Editing an antibody against a DUF2442 domain-containing protein

The binder, an antibody Fv, covers a mostly helical patch of a DUF2442 domain-containing protein from Acidimicrobiales, along with the edge of a neighboring strand and loop. This surface mixes hydrophobic side chains with small polar and charged ones.

Target sequence: MDASRPPQAVEVQARQPFKLWIRFDDGVSGIVDLAEWSTRGVFTAWSDVSFFRTAHVRPYGAIAWGQDDALELDPTSMYMDLTGKSFEDLHPKPWPDLVS

Starting design: VH: QVQLQQSDAELVKPGASVKISCKASGYTFVDNLIHWVKQKPEQGLEWIGYILPYKSSAKYNEKFKGKATLTADKSSSTAYMQLNSLTSEDSAVYFCKMSPFGYWGQGTTLTVSS VL: DIVMTQSQKFMSTSLGNRVSVTCKASQNVDDIVAWFQQKPGQSPKTLIYSASTRQSGVPDRFTGSGSGTDFTLTINNVQSEDLAEYFCQQDYDFPRTFGGGTKLEIK

In silico complex, binder last:
């Protein structure tokens, strides 16, 4: 049953500085760099290394931080960066887009 | 300039509760962790837990679960630690500390005496 | 829990000397170690974070080194104002833990 749903993150490990190693359920894995986010609003909390190391995978594959999942990111853009796939490659439409 | 100003020393009886405050200035309160630390002269320093005011997200050292409750008031930029069911073992100096750059409050001395 | 061990509880030295305070972690903490100075009657002051990065305003006679499990704070050209207790702390994992402290006395 290989439906056209996007692959889901299944494992994450925090790496310094501001990096994650991520593995997806299709076997894709790699290192992504989150430093661009580390100065944006509440993600400045990642500068606390022990807090950044709380990174974990939620049900349905979101990446979260904190015991109560206070911060979350959807890893879809990370998957696209690791594989070179586009959003359309991951979410194919059932028919042509005829609106212009 | 980051500053953390803590409430005054407390003298309380066993079994009571106390609420220690830590008022922050000079940074974005909601986005930064405030850690709490206990210091006893012969037992050194112990980490109690943190509060991230965003969503009032907290984490506790297992040793202090049930003893300490961490809260935050975003409108006054103040973090609080409540200590319950006080005993003489809770007599200590308590510090708040902002992460990651290590700005410390001046400390609040708690004396639990019958 | 990660245990941080400072094997020297007391150290005594003279003005101008070089001293080294050591700290050993019970497991790898990468370089995620901080050093604090606490003068008598005062709150702690951060000297070093990330094992070797000086906090703003800290004199360059304070240097930090190490990674993994073994860490050192070195104070060069010891001054009278360096009379204090020195602590290491790991910020790598929860619960955060501190060394037992090293009291520096100046003859």
């Amino acid at each position: 049953m290989d439906a056209s749903r996007p692959p889901q993150a299944v494992e994450v490990q925090a790496r310094q500085p501001f990096k994650l190693w991520i593995r997806f359920d299709d076997g894709v894995s790699g290192i992504v760099d989150l430093a661009e986010w580390s100065t944006r609003g509440v993600f400045t909390a990642w500068s606390d290394v022990s807090f950044f190391r709380t990174a974990h995978v939620r049900p349905y594959g979101a990446i979260a931080w904190g015991q109560d999942d206070a911060l979350e990111l959807d890893p879809t853009s990370m998957y696209m960066d690791l594989t070179g796939k586009s959003f359309e490659d991951l979410h194919p439409k059932p028919w042509p887009d005829l609106v212009s | 300039q980051v500053q953390l100003q803590q409430s005054d020393a407390e003298l309380v009886k066993p079994g009571a509760s106390v609420k220690i405050s830590c008022k922050a200035s000079g940074y974005t309160f909601v986005d930064n962790l405030i850690h709490w630390v206990k210091q006893k002269p012969e037992q050194g320093l112990e980490w109690i837990g943190y509060i991230l005011p965003y969503k009032s997200s907290a984490k506790y050292n297992e040793k202090f679960k049930g003893k300490a409750t961490l809260t935050a008031d975003k409108s006054s930029s103040t973090a609080y630690m409540q200590l319950n069911s006080l005993t003489s073992e809770d007599s200590a100096v308590y510090f708040c500390k902002m992460s990651p750059f290590g700005y410390w409050g001046q400390g609040t001395t708690l004396t639990v005496s019958s | 829990d990660i245990v941080m061990t400072q094997s020297q509880k007391f150290m005594s030295t003279s003005l101008g000397n070089r001293v080294s305070v050591t700290c050993k972690a019970s497991q790898n903490v990468d370089d995620i170690v901080a050093w604090f100075q606490q003068k008598p009657g005062q709150s702690p002051k951060t000297l070093i974070y990330s094992a070797s990065t000086r906090q703003s305003g800290v004199p360059d006679r304070f240097t930090g080194s190490g990674s993994g499990t073994d860490f050192t704070l070195t104070i060069n050209n010891v001054q009278s104002e360096d009379l204090a207790e020195y602590f290491c702390q790991q910020d790598y994992d929860f619960p955060r833990t501190f060394g037992g402290g090293t009291k520096l006395e100046i003859k």

HC and LC mark the binder's heavy and light chains, each numbered sequentially; residues without either label are the target's. Each design edits the parent, the best design so far, and is compared with it. Every structure, and every gain, loss or tie in binding, is a computational estimate rather than a measurement.

We begin with HC Y50I, HC L52M and LC F94Y. HC Y50 lies against F51, HC L52 against A45, and LC F94 against S50, F51 and T54. Is this design predicted to bind worse?

Result: Yes, far worse, with no reliable placement on the target. Altering both aromatic neighbors of F51 may disturb its packing, but the three edits cannot be separated.

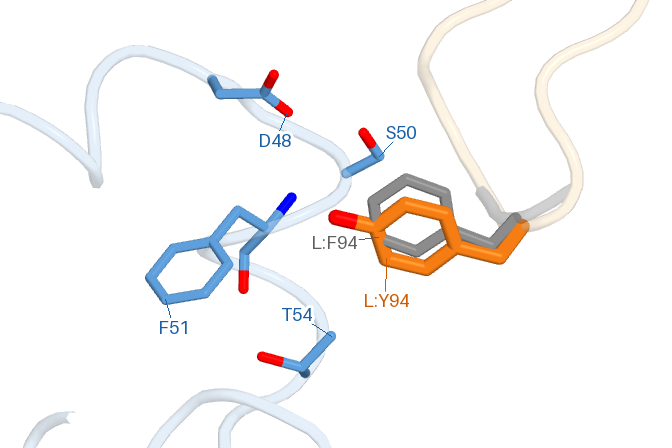
LC F94Y overlaid on the parent's pose near S50, F51 and T54, with the old side chain gray, the new one orange and target residues blue. The close-ups each come from a single predicted structure, whose polar contacts are dashed; the description keeps to bonds found in a majority of the models.

LC Y92, in CDR-L3, rests against R53 and hydrogen-bonds to it through both side chain and backbone. If LC Y92Q were built, would we expect it to beat the parent?

Result: Probably not; it falls far short, and its pose is uncertain. Glutamine can hydrogen-bond, but it lacks the broad aromatic face that likely supports the arginine.

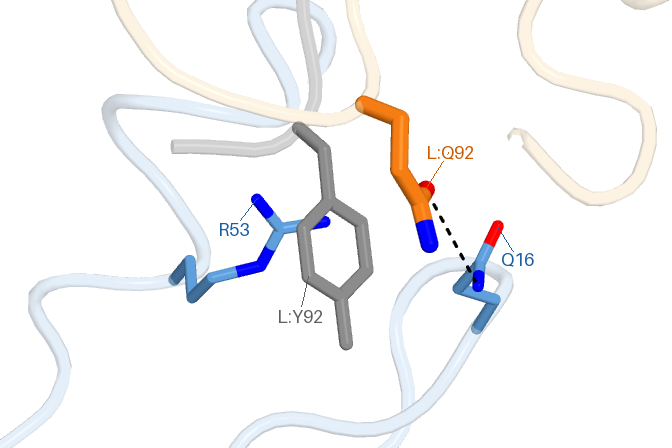
LC Y92Q beside Q16 and R53.

In CDR-H1, HC N32 grazes T44, while HC L33 contacts A45, D48 and F51. How would you rate HC N32S with HC L33P for predicted affinity: positive, negative or null?

Result: Strongly negative, most likely, with no dependable complex. Proline may distort the loop and remove leucine's packing, though the serine could share the blame.

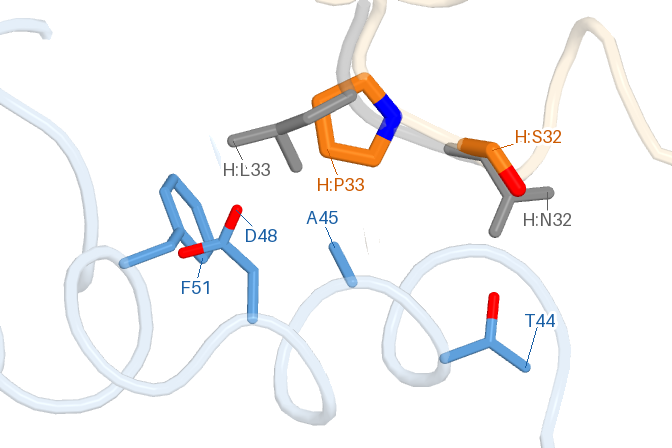
HC L33P and HC N32S overlaid on the parent's pose near T44, A45, D48 and F51.

HC L52, in CDR-H2, touches only A45. Could you say whether HC L52F is likely to hurt the interaction?

Result: No, it should help, and this becomes the parent. The phenylalanine keeps A45 and reaches F51, A70 and L71, while HC D31 gains a backbone hydrogen bond with A45. The larger ring seems to fill hydrophobic space between helix and strand.

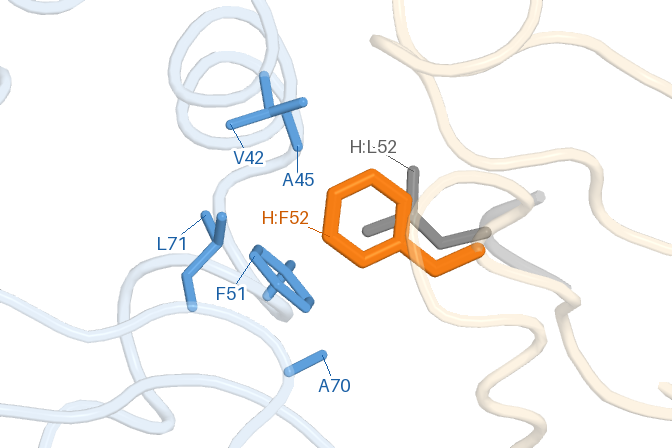
HC L52F among V42, A45, F51, A70 and L71.

LC F94 sets its ring against S50, F51 and T54. Does LC F94T compromise predicted binding?

Result: Yes, severely, leaving no trustworthy pose. In this parent, the short threonine presumably cannot replace the ring's packing.

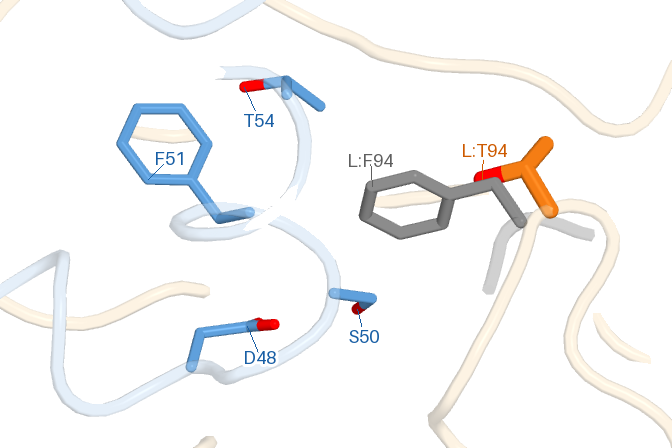
LC F94T overlaid on the parent's pose near S50, F51 and T54.

Now consider HC D31N, HC P100T and LC R96M. HC D31 contacts G41, V42 and A45, and HC P100 rests on S47. LC R96 forms a salt bridge with D48 and a hydrogen bond to S50. Is this design expected to bind worse?

Result: Yes, worse. The asparagine adds hydrogen bonds to G41 and T44, and the threonine bonds to S47, but the methionine makes no lasting contact. HC F52 and HC Y54 also lose L71, and HC S99 loses packing on D48. Together these losses may outweigh the new bonds.

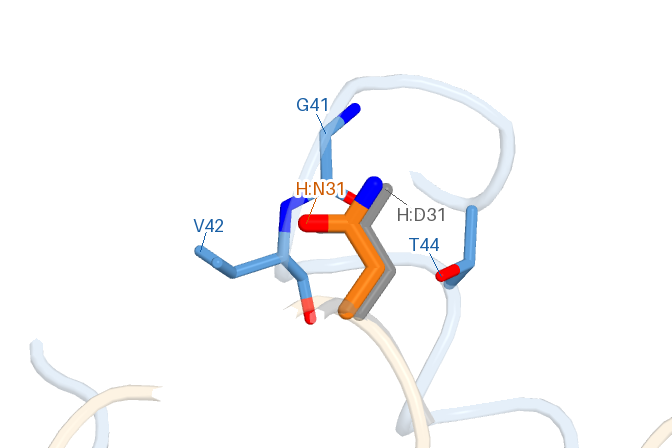
HC D31N beside G41, V42 and T44.

HC D31 hydrogen-bonds to the V42 backbone, HC S57 skims Q67, D68 and A70, and LC D91 shares a backbone hydrogen bond with S50. Would HC D31S, HC S57R and LC D91W together be expected to beat the parent?

Result: Probably not; they fall far behind, with no clear binding position. Two much larger side chains could crowd the interface, but no single cause is isolated.

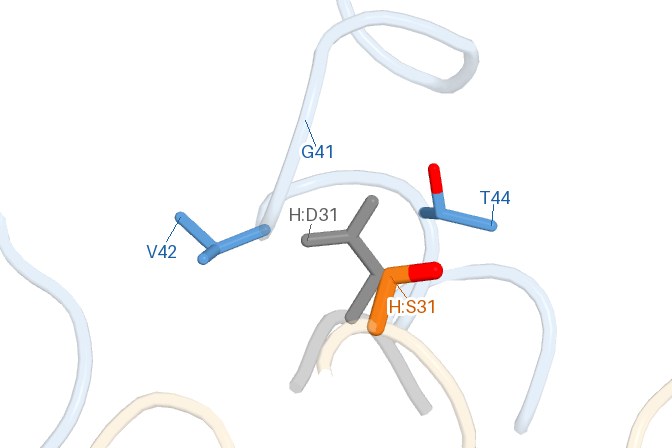
HC D31S overlaid on the parent's pose near G41, V42 and T44.

Take HC A58T, HC F101L and LC R96Q. HC A58 brushes Q67, HC F101 has no consistent target contact, and LC R96 holds D48 and S50. Is the predicted effect on affinity positive, negative or null?

Result: Strongly negative, most likely, and the pose is unresolved. Losing the salt bridge is one possible contributor, though this design cannot establish that.

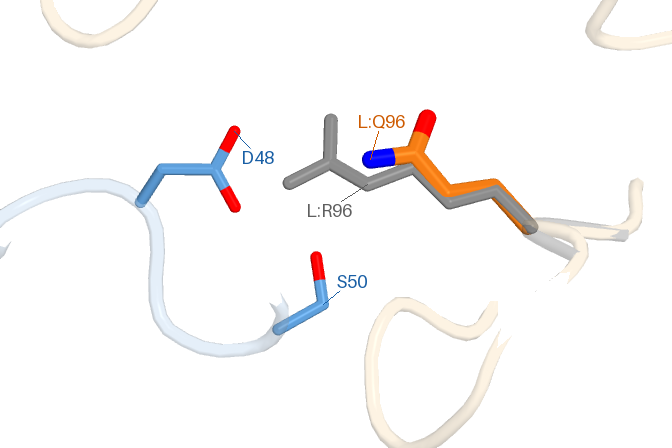
LC R96Q overlaid on the parent's pose near D48 and S50.

LC D93 forms a salt bridge with R53. Is LC D93G likely to hurt the interaction?

Result: Yes, it likely hurts badly; no convincing complex emerges. Glycine removes the countercharge to R53 and may also loosen CDR-L3.

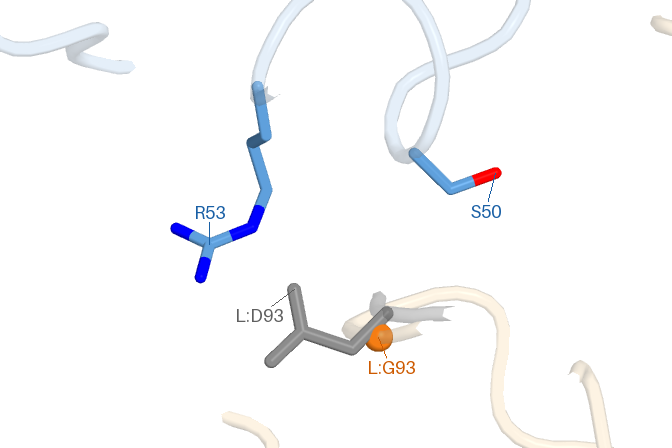
LC D93G overlaid on the parent's pose near S50 and R53.

Next come HC D31E, HC A58S and LC D91S. The old residues sit, respectively, against G41, V42 and A45, lightly on Q67, and along the S50 backbone. Do these edits compromise predicted binding?

Result: Yes, heavily, and the binder has no settled position. Glutamate keeps the charge but may overshoot the V42 backbone; the other edits could matter as much.

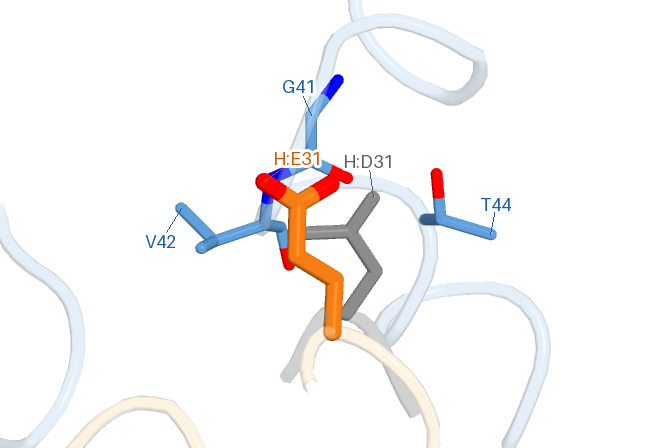
HC D31E overlaid on the parent's pose near G41, V42 and T44.

HC K55 lies against A70, and LC F94 against S50, F51 and T54. Is HC K55W with LC F94T predicted to bind worse?

Result: Yes, far worse, without a credible pose. LC F94T alone does similar damage in this parent, so we learn only that the tryptophan does not rescue it.

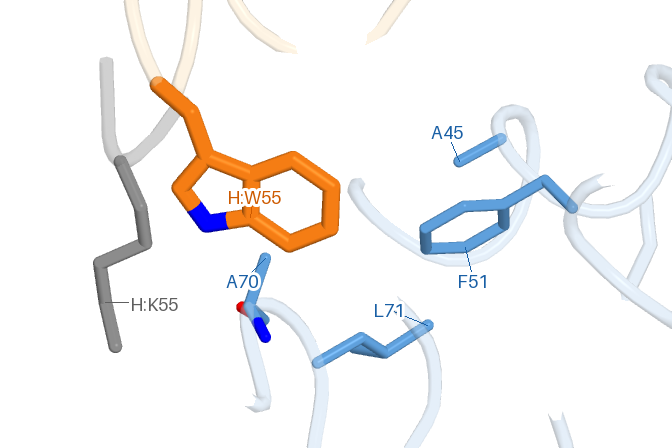
HC K55W near A45, F51, A70 and L71.

HC N32 only grazes T44, while HC S99, in CDR-H3, touches and hydrogen-bonds to D48. If HC N32H with HC S99G were built, would we expect it to beat the parent?

Result: Most likely, yes, and both edits carry forward. The histidine settles against T44, while the glycine gives up the hydrogen bond and scarcely reaches D48. Better packing or extra room beside D48 could explain the gain; neither edit is tested alone.

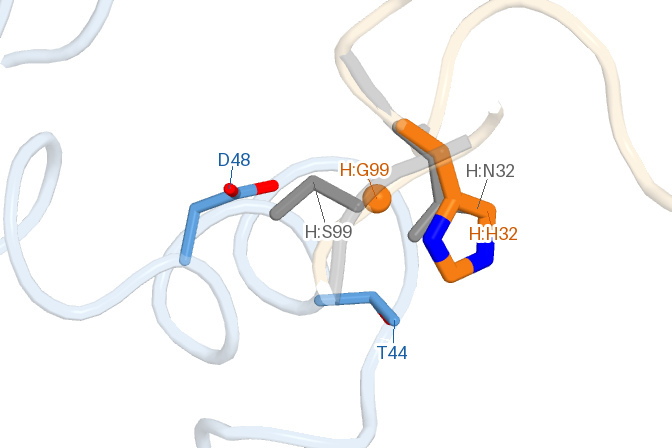
HC S99G and HC N32H beside T44 and D48.

In this parent HC F101 contacts S47, and LC R96 still holds D48 and S50. How would you rate HC F101L with LC R96Q for predicted affinity?

Result: Null, most likely, so the parent stays. The leucine loses S47, and the glutamine keeps the S50 hydrogen bond without the salt bridge, which thus appears dispensable here. The earlier design with this pair had a different parent and also carried HC A58T, so either difference could explain its large loss.

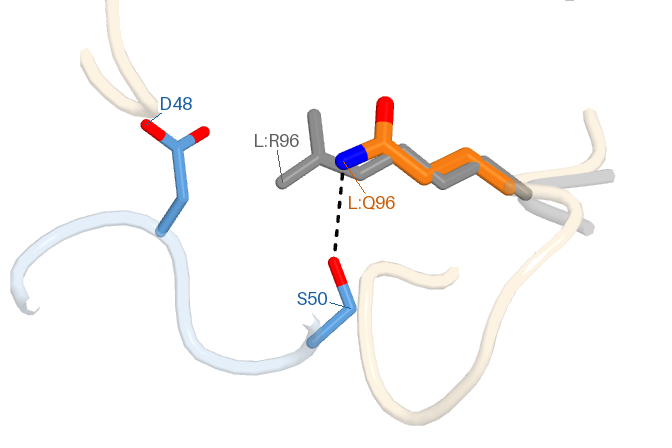
LC R96Q beside D48 and S50.

Consider HC A58T, LC I32V and LC F94T. HC A58 brushes Q67, LC I32 rests on V49, and LC F94 covers S50, F51 and T54. Are these edits likely to hurt the interaction?

Result: No, they should help, and all three carry forward. HC T58 skims Q67 and D68, LC V32 keeps V49, and LC T94 only grazes S50. HC L33 gains packing on A45 and HC F52 on V42, HC S57 trades its hydrogen bond from Q67 to D68, and LC R96 loses its bond to S50. A small shift in seating may compensate for the missing ring, but the contacts do not clearly explain why LC F94T is now tolerated.

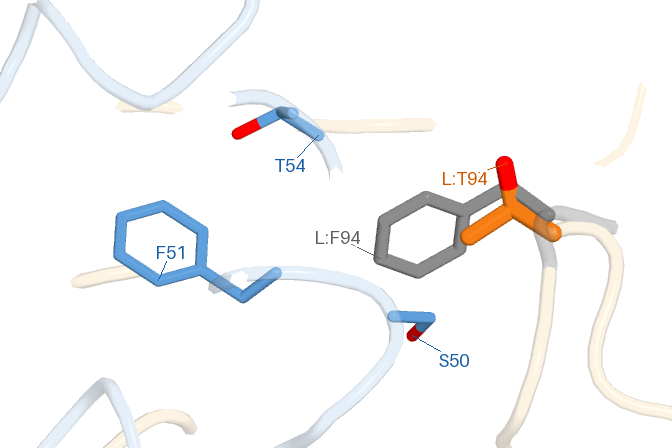
LC F94T beside S50, F51 and T54.

HC L33 nestles against A45, D48 and F51. Does HC L33W compromise predicted binding?

Result: Yes, severely, with no well-defined complex. Tryptophan is probably too bulky for a site that appears to suit leucine's size and shape.

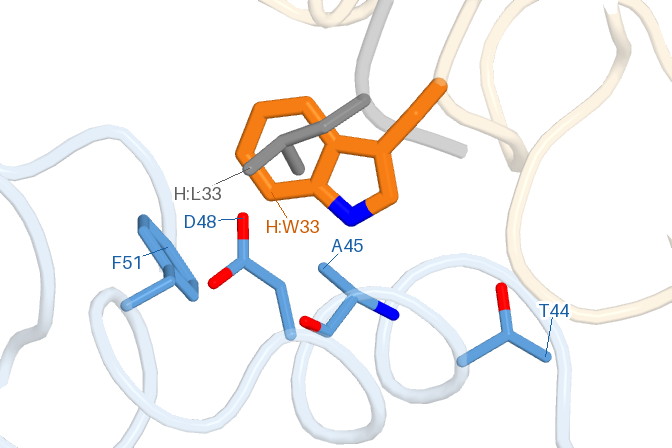
HC L33W overlaid on the parent's pose near T44, A45, D48 and F51.

The best design overall carries HC N32H, HC L52F, HC A58T, HC S99G, LC I32V and LC F94T. Its modelled interface is confident, and it is predicted to bind far better than the start.

Final design: VH: QVQLQQSDAELVKPGASVKISCKASGYTFVDHLIHWVKQKPEQGLEWIGYIFPYKSSTKYNEKFKGKATLTADKSSSTAYMQLNSLTSEDSAVYFCKMGPFGYWGQGTTLTVSS VL: DIVMTQSQKFMSTSLGNRVSVTCKASQNVDDVVAWFQQKPGQSPKTLIYSASTRQSGVPDRFTGSGSGTDFTLTINNVQSEDLAEYFCQQDYDTPRTFGGGTKLEIK

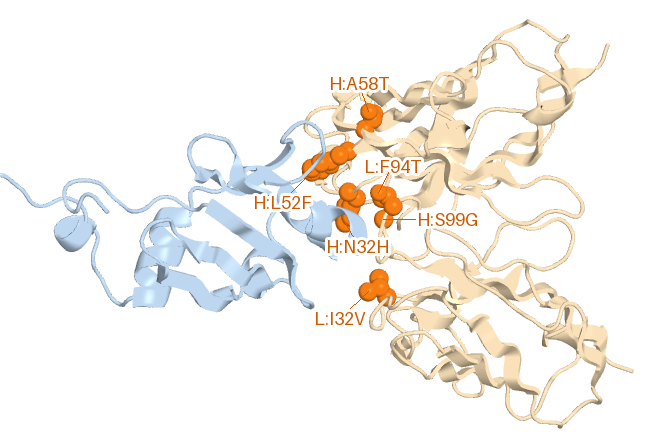
The whole final complex, with the target pale blue, the binder pale orange and side chains that differ from the start shown as orange spheres.

What does this target want? The predictions favor hydrophobic cover over V42, A45, F51, A70 and L71, with phenylalanine at HC 52 and leucine at HC 33, flanked by tyrosines at HC 50 and HC 54. At R53, they favor an aromatic LC Y92 beside an acidic LC D93.

The best model also keeps HC D31 bonded to the V42 backbone, HC H32 against T44, LC V32 on V49 and LC D91 bonded to V49 and S50. HC H35 and LC R96 partner D48, although glutamine can replace that arginine in one setting.

The predictions argue against a bulky residue at HC 33 and against removing either side chain that holds R53. Proline at HC 33 and replacements at HC 31 or LC 91 also look risky, though they are tried only in combinations. Threonine at LC 94 is costly alone in an earlier parent yet belongs to the best design, so judge each edit in the company of the others.